An arginine on a strand of the target, paired with binder aspartates, marked one edge of the site. The target was an ArsR family transcriptional regulator from an Alphaproteobacteria bacterium, possibly a single domain, and the binder was a nanobody.

Target: MKPLPLDYQVREALKVLARYEHVSKADFVLRNVGRTTIALLLDSGLATISRSRNGGILYTITAAGKARLLSGP

Starting nanobody: QVQLVESVGGLVQPGDSLRLSCAASGPSFSLKVMAWFRQVPGKEREFVSHIDPFGDTNYADSVEGRFTISRDSAKRTVYLQMNTLAPEDTAAYYCAAIHPFEDDYRTPSSYDSWGQGTLVTVSS

All structures and binding effects here came from computation, not measurement. Numbering runs sequentially along each chain, not by an antibody scheme. Initially, the nanobody's CDR1 loop lay around the target's L42 and D43, CDR2 covered the strand from I49 to that arginine, R51, and CDR3 met the helix carrying R35, I38 and A39. Every replacement below was in the binder.

Benchmarked against the starting design, L31S+F101E ranked lower for predicted binding. L31 had rested on the target's L42 and I49, and F101 on R35, I38 and A39. The variant could not be placed reliably, but trading hydrophobic side chains for polar ones plausibly left greasy target surface uncovered.

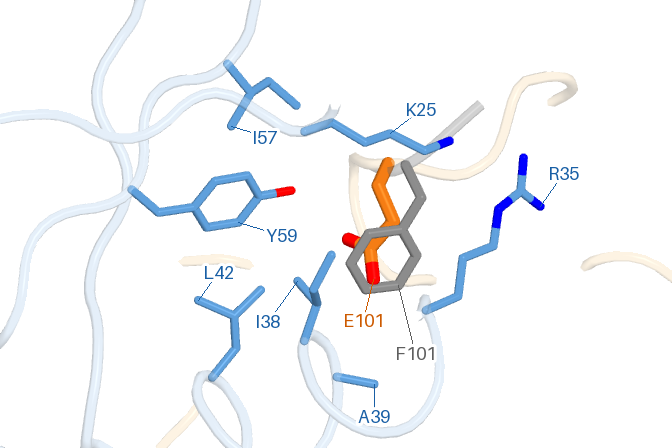
F101E near target R35, I38 and A39, with the old side chain gray, the new one orange and target residues blue. Here and below, any dashes link polar atoms that lie close in one sampled model; some don't hold up in repeat predictions, and the text doesn't count them.

With D56Y, predicted binding stayed about level, so the starting design was kept. In CDR2, D56 had formed a salt bridge with the target's R51. Tyrosine lay against that arginine instead, and binder P100 picked up target L42. Ring packing may have compensated for the lost charge pair.

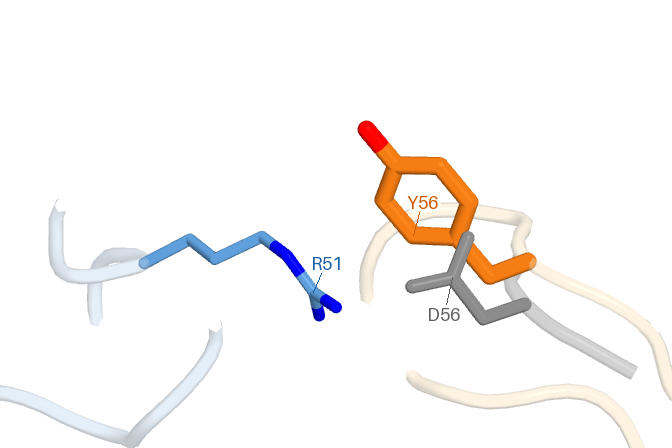
D56Y beside target R51.

S28D worsened the modelled affinity. In CDR1, S28 had hydrogen-bonded to the target's D43, which the new aspartate only grazed. A hydroxyl can donate a hydrogen bond to a carboxylate, whereas another carboxylate would be expected to repel it.

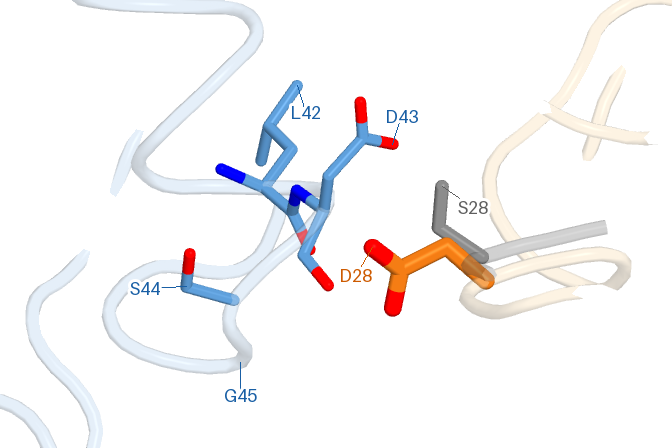
S28D near target L42, D43 and S44.

Relative to the best design so far, D52Q+F54Y was predicted to bind worse. D52 had paired with the target's R51, while F54 lay along I49, S50 and R51. No trustworthy pose emerged, so the cost of losing a charge could not be separated from that of adding a hydroxyl.

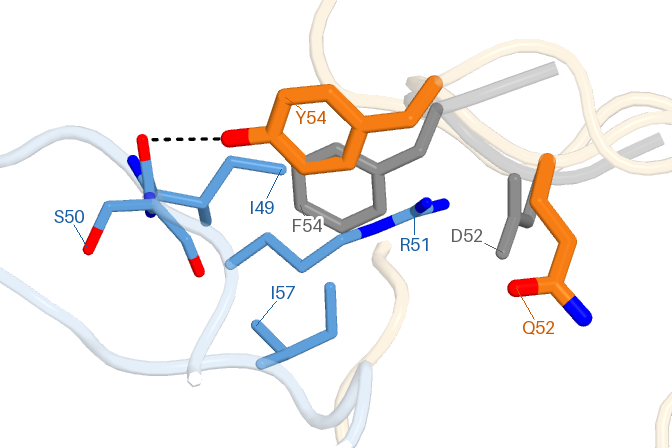
D52Q+F54Y beside target I49, S50 and R51.

F54E+F101Y was expected to impair binding severely. F54 had covered the target's strand and F101 the helix around I38, and the variant's position was uncertain. Glutamate seemed a poor cover for I49, although the tyrosine could also have contributed.

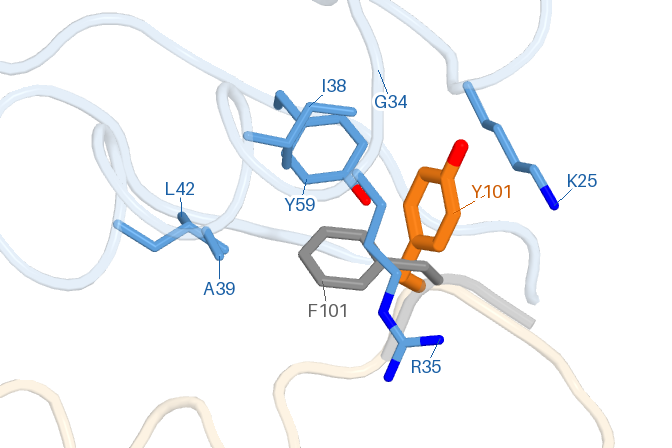
F101Y near target R35, I38 and A39.

Set against the best design so far, D56R ranked lower for computed binding. The salt bridge to the target's R51 gave way to like charges close together. Although R56 hydrogen-bonded to the backbone of target G55, binder D52 also lost its bridge to R51, and F101 left target A39. Since neutral tyrosine had been tolerated, repulsion was the likely problem.

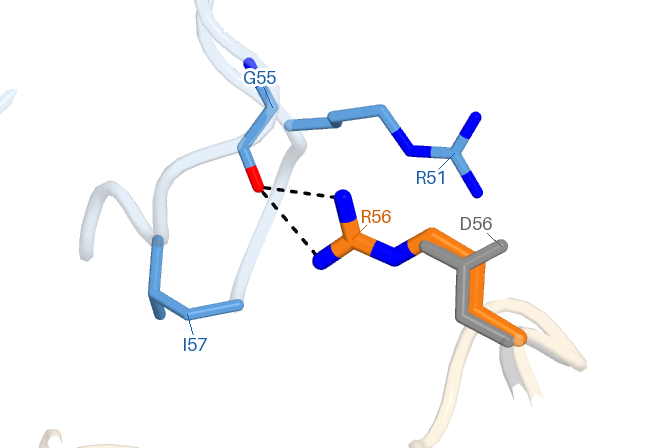
D56R with target R51, G55 and I57.

With S28N+P53I, predicted binding fell sharply. S28 had hydrogen-bonded to the target's D43, and P53 in CDR2 had touched I49. Losing proline may have loosened that loop, but without a dependable pose neither replacement could be singled out.

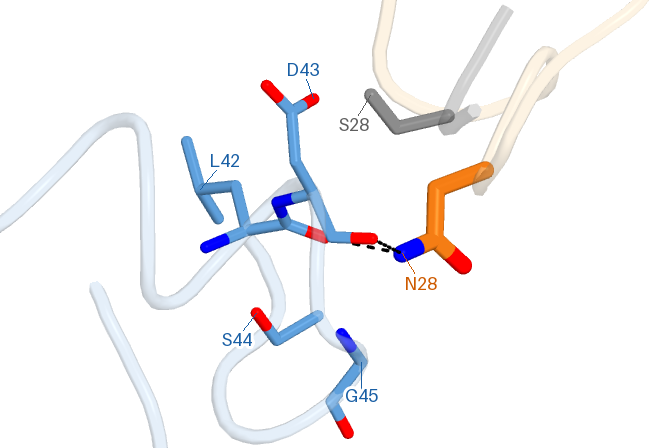
S28N near target L42, D43 and S44.

H99I+F101W improved the modelled affinity and became the best design so far. Isoleucine gave up histidine's contact and hydrogen bond with the target's D43, kept A39 and L42, and added R35. Where F101 had met R35, I38 and A39, tryptophan reached K25, F28, V29, G34, R35, I38 and Y59, with a backbone hydrogen bond to K25. The larger ring appeared to fill a mostly hydrophobic pocket, though the gain belonged to the pair.

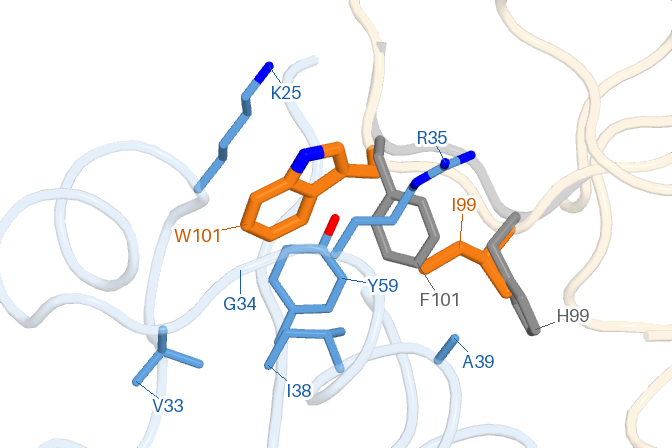
H99I+F101W among target K25, G34, R35, I38, A39 and Y59.

Compared with this new best, I98P was predicted to bind far worse. In CDR3, I98 had leaned on the target's R35, and the variant had no reliable pose. Proline restricts the backbone and removes its amide hydrogen, which may have distorted the loop leading to W101.

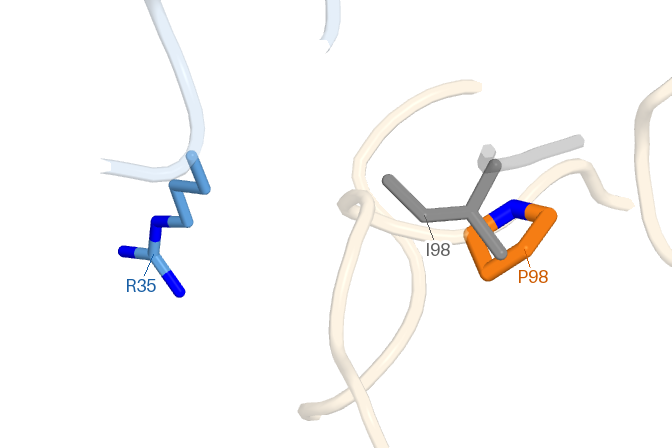
I98P near target R35.

I99H+R106D was expected to impair binding. The restored histidine regained its hydrogen bond to the target's D43 but dropped isoleucine's contact with R35. Position 106 in CDR3 made no lasting target contact with either residue. This hinted that isoleucine suited position 99 better, though an indirect effect of the charge reversal remained possible.

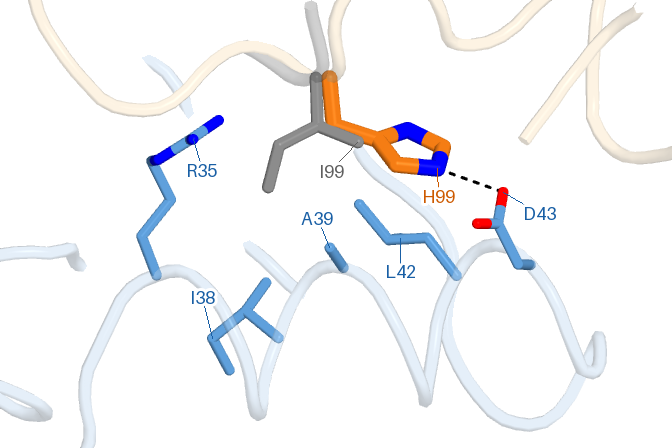
I99H with target R35, A39, L42 and D43.

Benchmarked against the best design so far, I98G ranked higher for predicted binding and was carried forward. Glycine lost I98's contact with the target's R35, but its neighbours rearranged. Binder D103 gained a salt bridge to target K25, P100 traded target I57 for L42, and I99 let go of L42. Taken with the proline result, this suggested that backbone freedom mattered more here than side-chain packing.

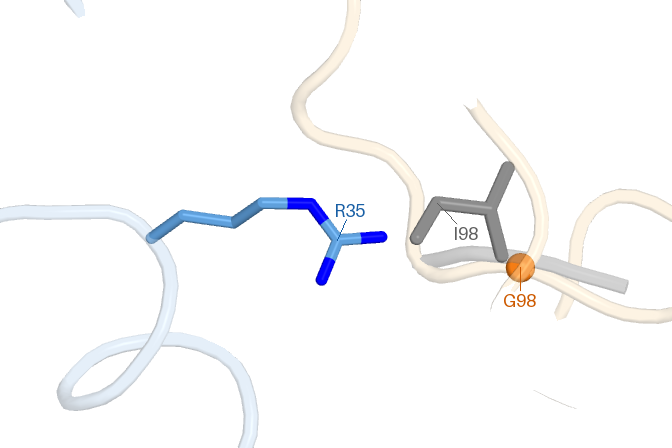
I98G near target R35.

With F54W+I99K, computed binding dropped steeply. F54 had been lying on the target's I49, S50, R51 and I57, and I99 on R35 and A39. The variant could not be positioned with confidence. Tryptophan may have been too bulky for the strand, or lysine repelled by R35.

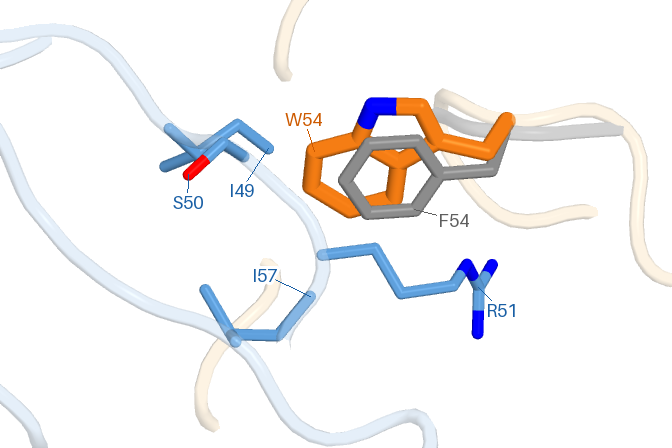
F54W near target I49, S50, R51 and I57, with the variant laid onto the earlier design's pose.

E102K+D103A greatly worsened the modelled affinity. These CDR3 acids had formed salt bridges, E102 with the target's R35 and D103 with K25. Lysine merely brushed K25, alanine made no steady contact, and W101 lost its backbone hydrogen bond to K25. Small packing shifts at I99 and P100 apparently could not offset losing negative charge beside a positive patch.

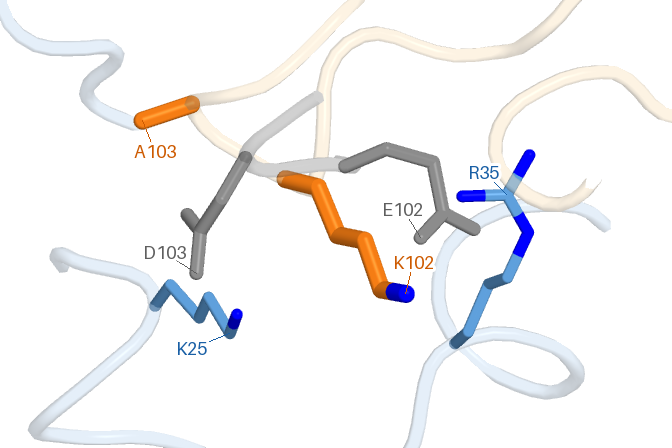
E102K+D103A with target K25 and R35.

Relative to the best design so far, D52T+P100Y was predicted to bind worse. Threonine lost the salt bridge to the target's R51 and found no stable substitute. Tyrosine kept proline's contact with target I49 and its backbone hydrogen bond to Y59, but exchanged L42 for I57. The missing charge pair or the loss of proline's rigidity could have been responsible.

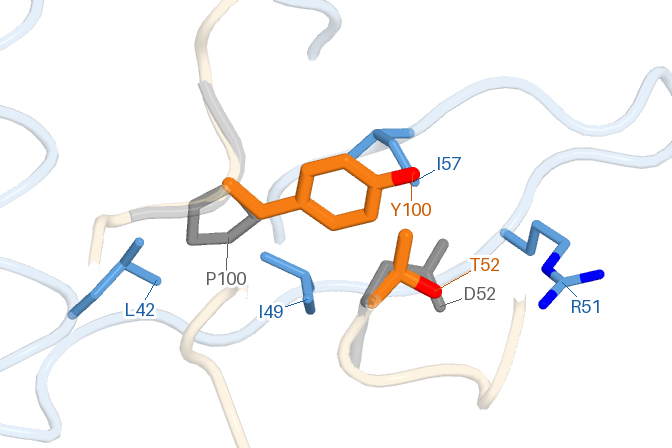
D52T+P100Y with target L42, I49, R51 and I57.

I99S+W101G was expected to impair binding severely. Serine left the target's R35 and A39 and made a backbone hydrogen bond to K25, while glycine only skimmed K25 and I57, vacating tryptophan's pocket. Contacts shifted as far away as CDR1, and binder D112 lost its salt bridge to R35. Removing so much hydrophobic bulk probably unseated the loop.

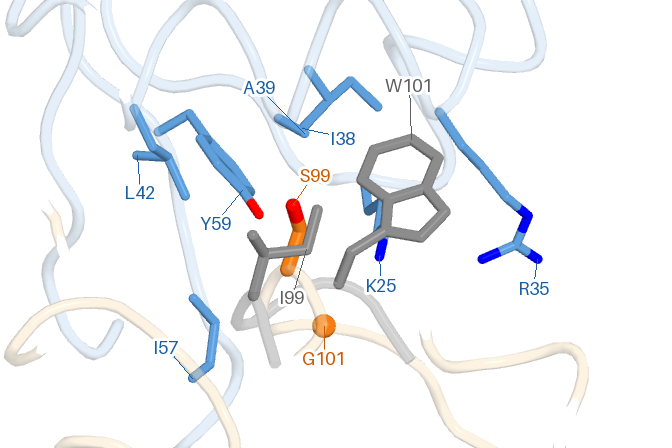
I99S+W101G near target K25, R35, I38, A39 and Y59.

Set against the best design so far, D56I+D103G ranked far lower for predicted binding. Isoleucine hardly reached the target's R51 and glycine released K25, so both salt bridges vanished. E102 left target R35 for backbone hydrogen bonds with K25 and I57, W101 lost its hydrogen bond to K25, and F54 slipped off I57. Because D56Y had been tolerated, losing the charge at 56 seemed insufficient to explain this; poor isoleucine packing or a disturbed CDR3 may have mattered.

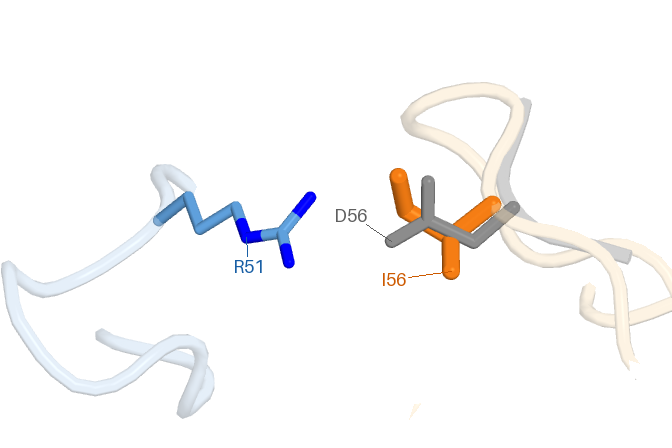
D56I beside target R51.

The best design overall carried I98G+H99I+F101W. It had a confidently modelled interface and was predicted to bind far better than the start.

Final nanobody: QVQLVESVGGLVQPGDSLRLSCAASGPSFSLKVMAWFRQVPGKEREFVSHIDPFGDTNYADSVEGRFTISRDSAKRTVYLQMNTLAPEDTAAYYCAAGIPWEDDYRTPSSYDSWGQGTLVTVSS

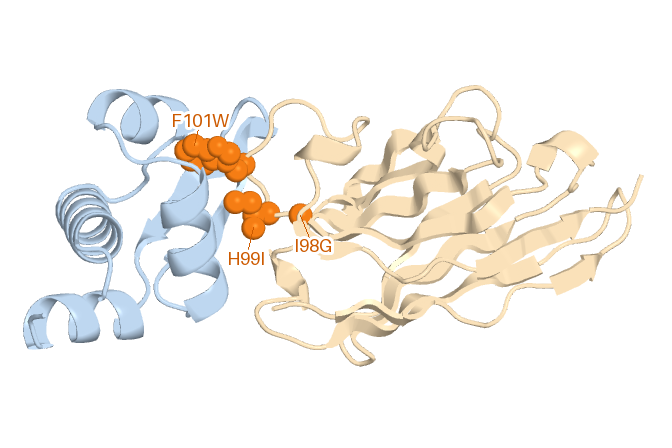
The whole final complex, with the target pale blue, the binder pale orange and side chains that differ from the start as orange spheres.

The predictions favored a hydrophobic centre bordered by complementary charges. In CDR3, that meant tryptophan at 101 in the pocket lined by the target's F28, V29, I38 and Y59, together with isoleucine at 99 against R35 and A39, and flexible glycine at 98. Binder L31, P53, F54 and P100 covered the surface around target L42 and I49, although their replacements were tested only in pairs.

Around that centre, the favored design offered acids to the target's basic residues: D52 and D56 to R51, E102 and D112 to R35, and D103 to K25. Tyrosine served about as well at 56. Near the target's acidic D43, it kept K32 as a salt-bridge partner and serine at 28. The predictions argued against like charges facing R51 or D43, proline at 98, stripping the acids from 102 and 103, and shrinking the hydrophobic pair at 99 and 101.